Substitutions in a nanobody against a Trypanosoma cruzi calpain-like protein

The target is a putative calpain-like cysteine peptidase from Trypanosoma cruzi, possibly just one domain of it.

Target sequence: MGCGASSRPYVDYRNGKPNFKGDEIVRGFDEGNGLLFRIVNNKKRRWAYYNDTTEYEMHVKVTFSEDCNVRALGRTHLQKLESGEYLATIVVHPCETEMFIEGRVNGFQAKMDAVPTDRYKHRRRRRKGGCCS

Starting nanobody, numbered sequentially rather than by an antibody scheme: QVQLVESGGGLVQAGGSLRLSCAASGSLSSFLYIGWYRQAPGKERELVAAIIPLFGSTYYADSVKGRFTISRDNAKNTVYLQMNSLKPEDTAVYYCAARDEPSRRLYWGQGTQVTVSS

Backbone model:
Amino acid sequence: MGCGASSRPYVDYRNGKPNFKGDEIVRGFDEGNGLLFRIVNNKKRRWAYYNDTTEYEMHVKVTFSEDCNVRALGRTHLQKLESGEYLATIVVHPCETEMFIEGRVNGFQAKMDAVPTDRYKHRRRRRKGGCCS
Amino acid sequence: QVQLVESGGGLVQAGGSLRLSCAASGSLSSFLYIGWYRQAPGKERELVAAIIPLFGSTYYADSVKGRFTISRDNAKNTVYLQMNSLKPEDTAVYYCAARDEPSRRLYWGQGTQVTVSS
């Protein structure tokens, strides 16, 4: 967190880059370069997750306090619990960016699990001349 | 390139045990993970257990927790799956699989049949 000095978010991504621009980036894990990244646009009040691995699918569970006002984006599942809290969940596959939630967030607890996968999304990018290494 | 050779499959009665072995052609330290998948007829292949060096940990599918144990012998470049308290629903072809760190490719063995009779 940059107190008194604005700094651009910077992460040395290994396998691509997020398909969402934000002003705050939070690492999901202490290991590696962070592996999974929460990309937050605080002005738009939007969160996305970017999975910067080829070997894990990332299971994200966030429990929001009852005084939050959030809605699910993209493939996020959101349910209100009997406690009044909100549970948002998503699976982020290798090298993908998933939009997560939008809204006012006060308190939350996040859990992330990295699960080995034999699925590696192999997406051809549109480029002249065919495949690039 | 990585070669993986499984052994130890067979026929066993419910409640019994088997130990599968997977010999790798190179050092186990070069893998992002190594472990076991299984595929029963008509079902999708599923991850059963894996060693994940980055986290210093192991992964187990919920259906096998407490019954299966994955381990390794680095000197022999071999990974083991100890399967205890076997059930008929454990019947499947078991595949050794490894995610190679340098190439990032997922390599597969040929598979070994495990059949658990009631």
């Amino acid at each position: 967190m940059g107190c008194g000095a604005s700094s651009r978010p910077y992460v040395d991504y290994r396998n691509g880059k997020p398909n969402f621009k934000g002003d705050e980036i939070v690492r999901g894990f202490d290991e590696g370069n962070g592996l999974l990244f929460r990309i937050v646009n605080n002005k738009k009040r939007r969160w996305a997750y970017y999975n910067d691995t080829t070997e894990y699918e990332m299971h994200v569970k966030v429990t929001f306090s009852e005084d939050c006002n959030v809605r699910a984006l993209g493939r996020t599942h959101l349910q209100k619990l009997e406690s009044g809290e909100y549970l948002a969940t998503i699976v982020v596959h290798p090298c993908e960016t998933e939009m997560f939630i939008e809204g006012r967030v006060n308190g939350f607890q996040a859990k992330m699990d990295a699960v080995p996968t034999d699925r590696y999304k192999h997406r051809r990018r549109r480029r002249k001349g065919g495949c690039c290494s | 390139q990585v070669q993986l050779v499984e052994s130890g499959g067979g026929l066993v009665q419910a409640g019994g045990s088997l130990r599968l072995s997977c010999a790798a052609s190179g050092s186990l330290s070069s893998f992002l993970y190594i472990g076991w998948y299984r595929q029963a007829p008509g079902k999708e292949r599923e991850l059963v257990a894996a060693i994940i060096p980055l986290f210093g940990s192991t992964y187990y599918a919920d259906s096998v927790k407490g019954r299966f144990t994955i381990s390794r012998d680095n000197a022999k470049n071999t990974v083991y799956l100890q399967m205890n308290s076997l059930k008929p629903e454990d019947t499947a072809v078991y595949y050794c699989a490894a995610r190679d760190e340098p190439s990032r490719r997922l390599y597969w063995g040929q598979g070994t049949q495990v059949t658990v009779s009631s």

Every structure and binding outcome here is a computed prediction, not a measurement.

Do isoleucine in place of Leu32 and tryptophan in place of Tyr33, in the binder's CDR1, enhance binding? Both original residues lie against target Glu55, and Tyr33 also meets target Pro116 and hydrogen-bonds to the Thr117 backbone.

Yes, predicted binding improves, and this variant becomes the parent for further substitutions. Ile32 keeps Glu55, Trp33 keeps only Pro116, and binder Arg99 gains a hydrogen bond to the backbone of target Thr54. A broader ring may cover the proline better, though neither substitution can be credited alone.

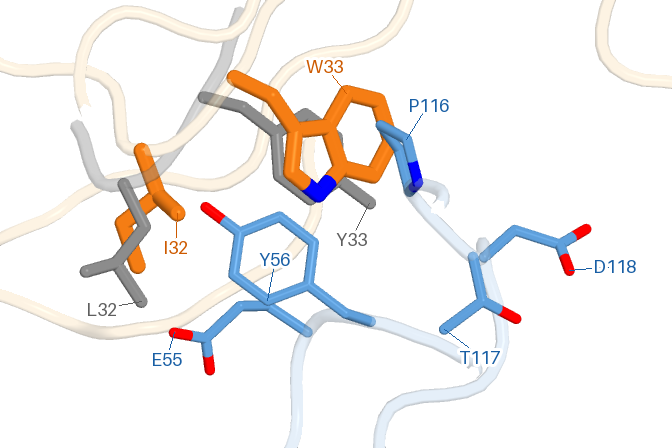
Isoleucine in place of Leu32 and tryptophan in place of Tyr33, with old side chains gray, new ones orange, and target residues, including Glu55 and Pro116, blue. These views use one predicted model apiece and draw its polar contacts as dashes; only those that persist from model to model count as bonds in the text.

Is valine in place of Tyr59, a CDR2 residue touching target Val115, a good idea or a bad one?

Neither, really: modelled binding holds steady, and the parent stays. Val59 reaches both Val115 and Pro116, while binder Leu47 loses Pro116, perhaps an even trade.

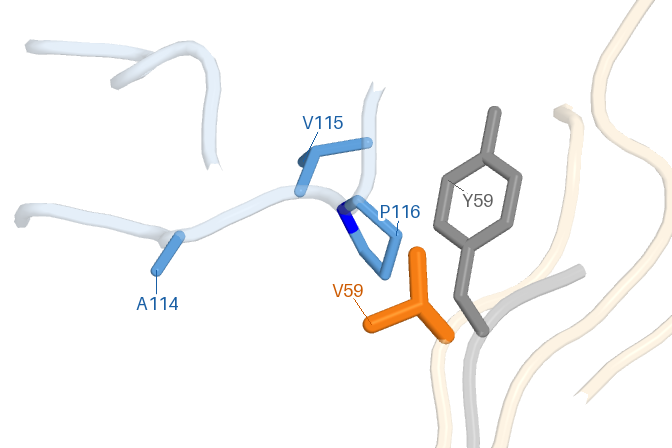
Valine in place of Tyr59, beside target Ala114, Val115 and Pro116.

Would phenylalanine in place of Leu28, a CDR1 residue with no lasting target contact, strengthen, weaken or preserve binding?

It strengthens binding, by this estimate, and is carried forward. Phe28 makes no lasting contact either, so the contacts do not explain the gain.

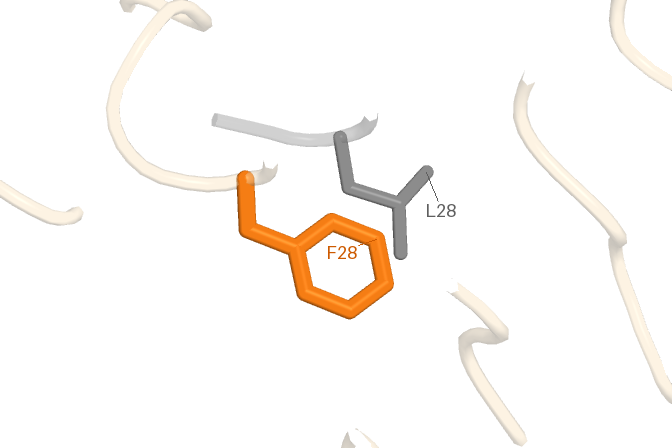
Phenylalanine in place of Leu28, with no target residue near enough to draw.

Binder Ile32 now touches target Glu55 and Tyr56, and Ile52 in CDR2 touches Tyr56 and Pro116. Arg99 in CDR3 rests against Glu55 and hydrogen-bonds to the target backbone at Thr54 and Thr117. Does leucine in place of all three enhance binding?

No, predicted binding falls sharply, and the model cannot place the variant reliably. Leucine's side chain cannot make arginine's hydrogen bonds, a plausible cost, although the other substitutions may contribute.

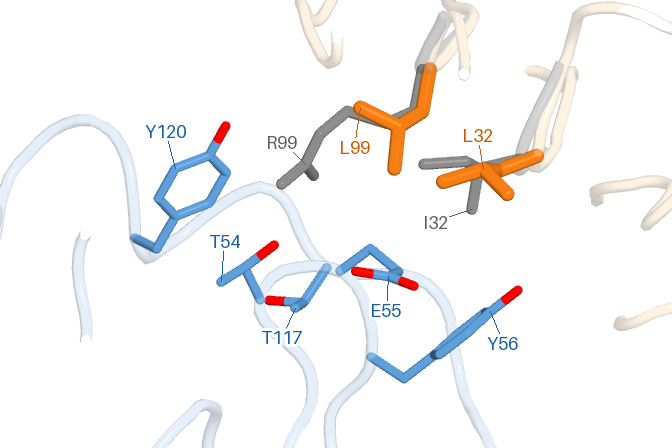
Leucine in place of Arg99 and Ile32, overlaid on the parent's pose near target Thr54, Glu55 and Thr117.

Phe55 in CDR2 nestles among target Phe29, Glu31, Leu35, Tyr56 and Ala114. Is leucine in place of Phe55 a good move or a bad one?

Neither: expected binding is about the same, and the parent is retained. Leu55 keeps only Phe29 and Glu31, suggesting that the ring's wider reach is dispensable.

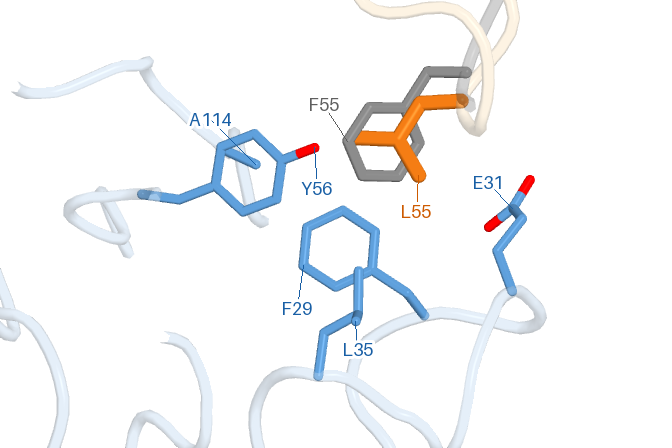
Leucine in place of Phe55, among target Phe29, Glu31, Leu35, Tyr56 and Ala114.

In CDR3, Arg104 forms a salt bridge with target Glu55, while Arg99 touches that glutamate and bonds to the target backbone. Would leucine in place of both arginines strengthen, weaken or preserve binding?

It weakens binding greatly, by this estimate, leaving no trustworthy pose. Removing two positive, hydrogen-bonding side chains beside an acidic residue is the likely cause.

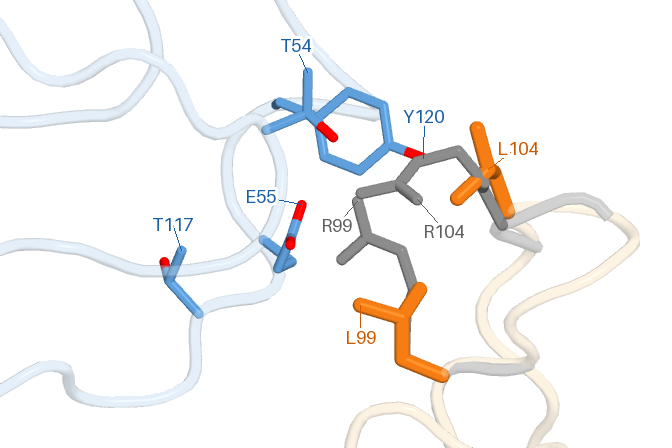
Leucine in place of Arg99 and Arg104, overlaid on the parent's pose near target Thr54, Glu55 and Thr117.

Does a CDR2 variant with leucine in place of both Phe55 and Thr58, and valine in place of Tyr59, enhance binding? Phe55 covers the patch around target Phe29, Tyr59 touches Val115, and Thr58 has no regular partner.

Yes, computed binding improves, making this the new parent. Leu55 touches Phe29 and Glu31, Val59 touches Val115 and Pro116, and binder Leu47 loses Pro116, all as in the neutral single variants. Leu58 makes no lasting contact, so the gain, whether from it or from the combination, has no evident explanation in the contacts.

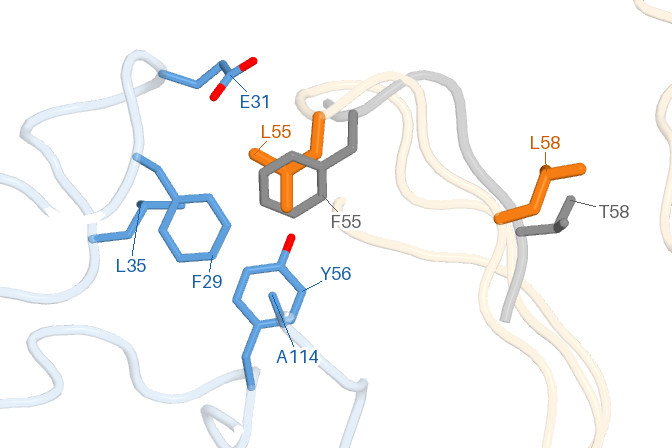
Leucine in place of Phe55 and Thr58, with target Phe29, Glu31 and Tyr56.

Are tyrosine in place of Ile32, valine in place of Ile52 and asparagine in place of Leu54 a good idea? On the target, Ile32 meets Glu55, Ile52 meets Tyr56 and Pro116, and Leu54, in CDR2, meets Glu31.

A bad idea, the model predicts: binding drops steeply, and the pose is uncertain. Crowding at position 32 or lost nonpolar surface in CDR2 could be responsible.

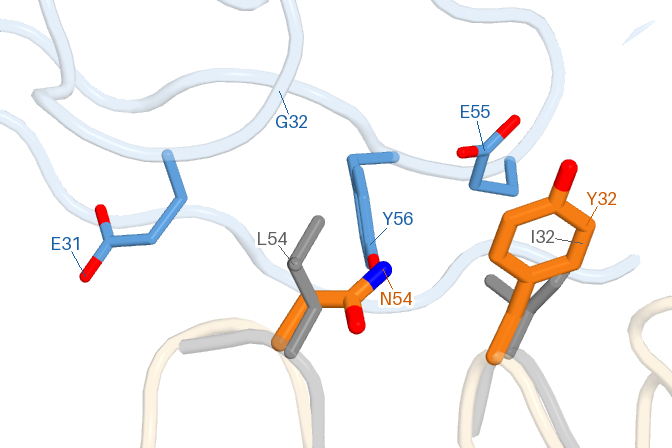
Tyrosine in place of Ile32 and asparagine in place of Leu54, overlaid on the parent's pose near target Glu31 and Glu55.

Binder Trp33 now lies against target Tyr56 and Pro116, Leu54 against Glu31, and Leu106, in CDR3, against Asp118. How would binding respond to tyrosine in place of Trp33, asparagine in place of Leu54 and arginine in place of Leu106?

It weakens greatly, by this estimate, with no dependable placement. Arginine might pair with aspartate, but any such benefit seems outweighed, possibly by lost packing.

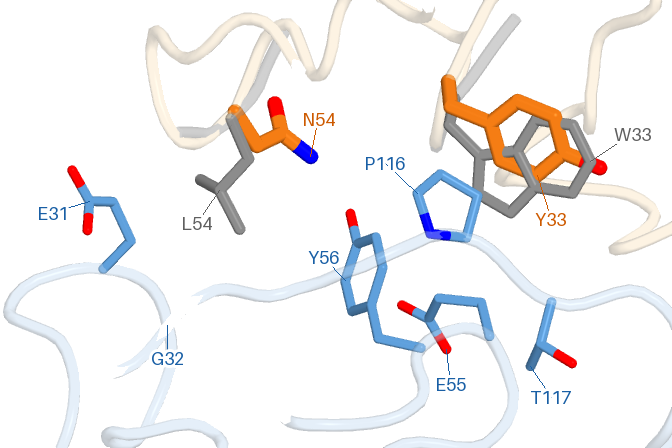
Tyrosine in place of Trp33 and asparagine in place of Leu54, with target Glu31, Tyr56 and Pro116.

Do glutamine in place of Arg99 and lysine in place of Arg104 enhance binding? Both binder arginines engage target Glu55, the latter through a salt bridge.

No, predicted binding is much reduced. Gln99 only grazes Glu55, Lys104 finds no stable partner, and binder Ala50 loses target Pro116. Keeping one positive charge appears insufficient, perhaps because arginine's reach matters.

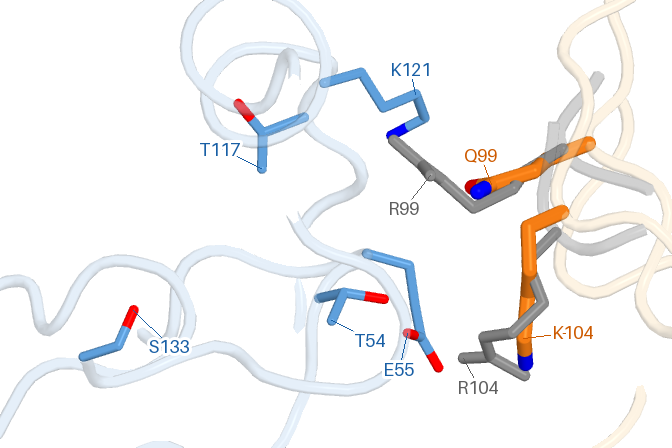
Glutamine in place of Arg99 and lysine in place of Arg104, with target Thr54, Glu55 and Thr117.

Binder Leu54 and Leu55 both touch target Glu31, and Leu55 also touches Phe29. Are glutamate in place of Leu54 and valine in place of Leu55 good or bad for binding?

Bad: modelled binding plunges, and no convincing pose emerges. The new glutamate may repel Glu31, and valine may be too short for Phe29.

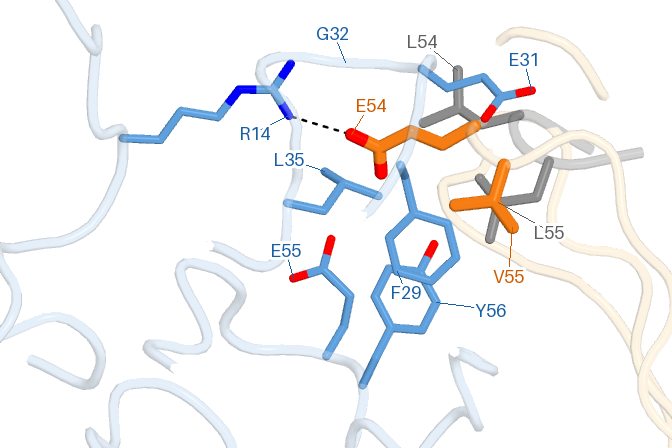
Glutamate in place of Leu54 and valine in place of Leu55, with target Phe29, Glu31 and Leu35.

Would tyrosine in place of Trp33 and isoleucine in place of Leu54 strengthen, weaken or preserve binding? The tryptophan spans target Tyr56 and Pro116, and the leucine touches Glu31.

They weaken it substantially, by this estimate. Tyr33 keeps only Pro116, and Ile54 just brushes Glu31 and Tyr56. Binder Leu55 gains target Leu35, but Ala50 loses Pro116, and framework residues Arg45 and Trp108 lose target Asp118. These scattered losses suggest that the whole binder shifts.

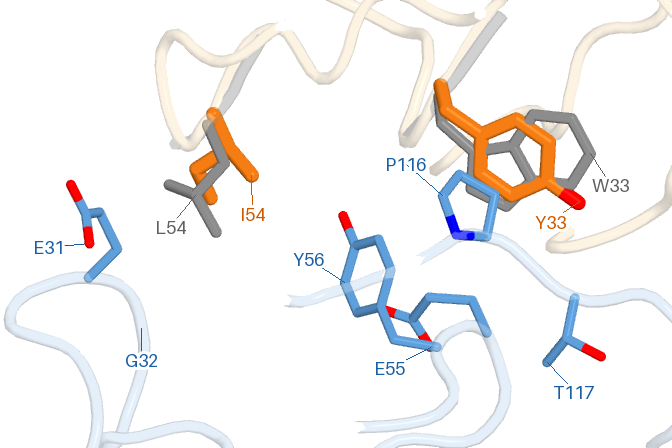
Tyrosine in place of Trp33 and isoleucine in place of Leu54, with target Glu31, Tyr56 and Pro116.

Binder Trp33 and Ile52 share target Tyr56 and Pro116. Do tyrosine in place of Trp33 and leucine in place of Ile52 enhance binding?

No, computed binding is far weaker. Leu52 keeps both partners, but Tyr33 keeps only Pro116. Binder Ala50 and Leu54 lose their contacts, and Leu55 trades target Phe29 for Tyr56. Even conservative substitutions here seem to disturb the neighbouring fit.

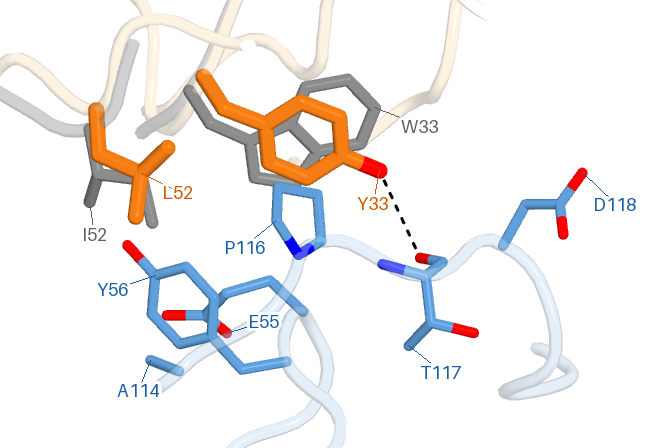
Tyrosine in place of Trp33 and leucine in place of Ile52, beside target Tyr56 and Pro116.

Is isoleucine in place of both Leu54 and Leu55, with tyrosine in place of Val59, a good idea? Between them the leucines cover target Phe29 and Glu31, while the valine touches Val115 and Pro116.

A bad idea: expected affinity drops heavily, and the pose is unresolved. Earlier parents tolerate Tyr59, so suspicion falls on isoleucine's branching near the backbone, though that is not isolated.

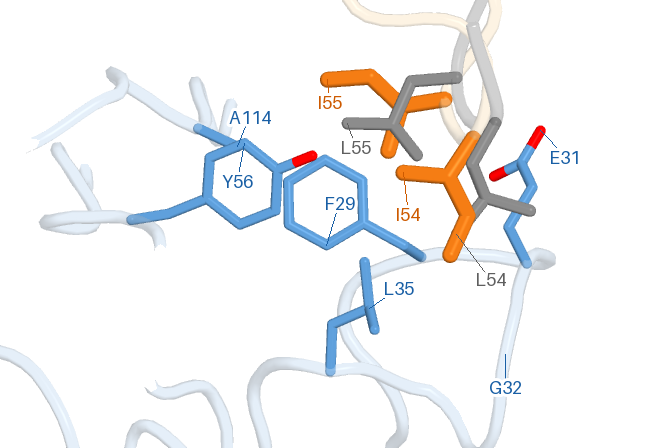
Isoleucine in place of Leu54 and Leu55, with target Phe29, Glu31 and Tyr56.

What would you expect from isoleucine in place of Trp33 and methionine in place of Ile52, the binder pair resting on target Tyr56 and Pro116?

Binding weakens severely, by this estimate, without a reliable pose. Both replacements are hydrophobic, which suggests that this patch also needs a particular shape.

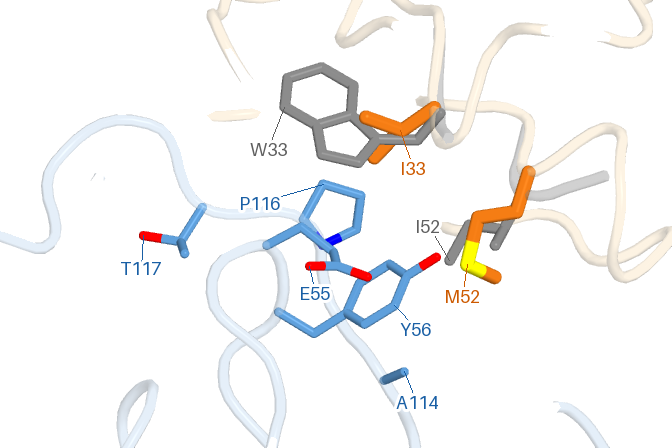
Isoleucine in place of Trp33 and methionine in place of Ile52, overlaid on the parent's pose near target Tyr56 and Pro116.

Do glycine in place of Ile52, proline in place of Val59 and isoleucine in place of Leu106 enhance binding? On the target, Ile52 touches Tyr56 and Pro116, Val59 touches Val115 and Pro116, and Leu106 touches Asp118.

No, predicted binding is far poorer, and placement is uncertain. Glycine removes a packing side chain and proline may distort the backbone, but their effects cannot be separated from that of Ile106.

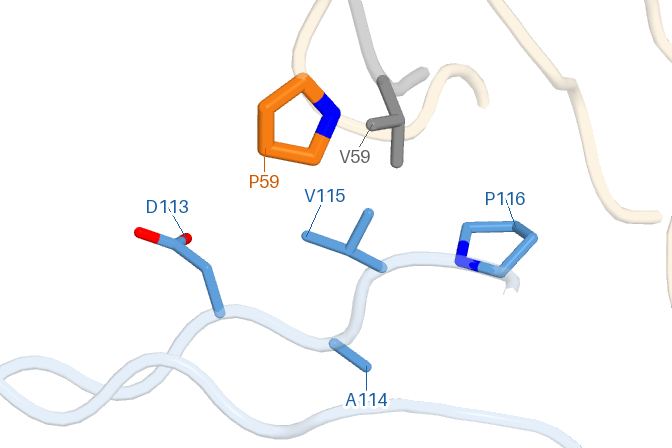
Proline in place of Val59, overlaid on the parent's pose near target Val115 and Pro116.

The best design overall carries Phe28, Ile32, Trp33, Leu55, Leu58 and Val59. It is predicted to bind far better than the starting nanobody, with moderate confidence in its modelled interface.

Final sequence: QVQLVESGGGLVQAGGSLRLSCAASGSFSSFIWIGWYRQAPGKERELVAAIIPLLGSLVYADSVKGRFTISRDNAKNTVYLQMNSLKPEDTAVYYCAARDEPSRRLYWGQGTQVTVSS

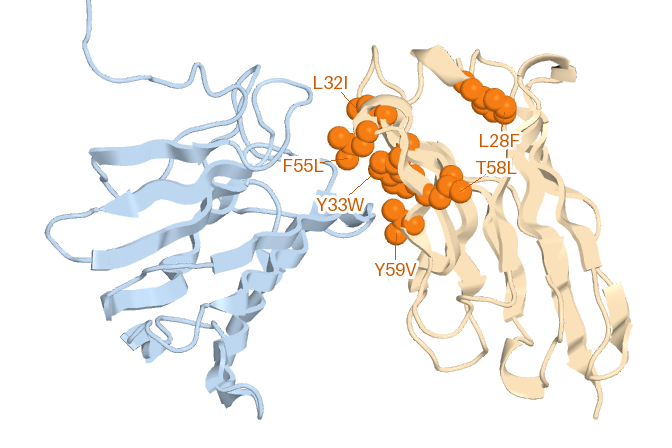
The final complex, with the target pale blue, the binder pale orange and side chains that differ from the start as orange spheres.

The predictions favor a closely fitted hydrophobic centre, with binder Trp33 and Ile52 over target Tyr56 and Pro116, Ile32 alongside at Glu55, and Leu54 against Glu31. Position 55 accepts leucine or phenylalanine against target Phe29, and position 59 accepts valine or tyrosine against Val115. Phe28 is favored despite lacking steady contact, as is Leu58 in combination with Leu55 and Val59.

Around that centre, the models favor arginines at binder positions 99 and 104, facing target Glu55. Binder Tyr37, Arg45, Leu106 and Trp108 surround target Asp118, and binder Glu44 pairs with target Arg119, although none of these is tested alone. The predictions argue against replacing the CDR3 arginines, shrinking Trp33, reshaping Ile52, or making position 54 polar or branched near the backbone, with the caution that each warning comes from variants carrying several substitutions.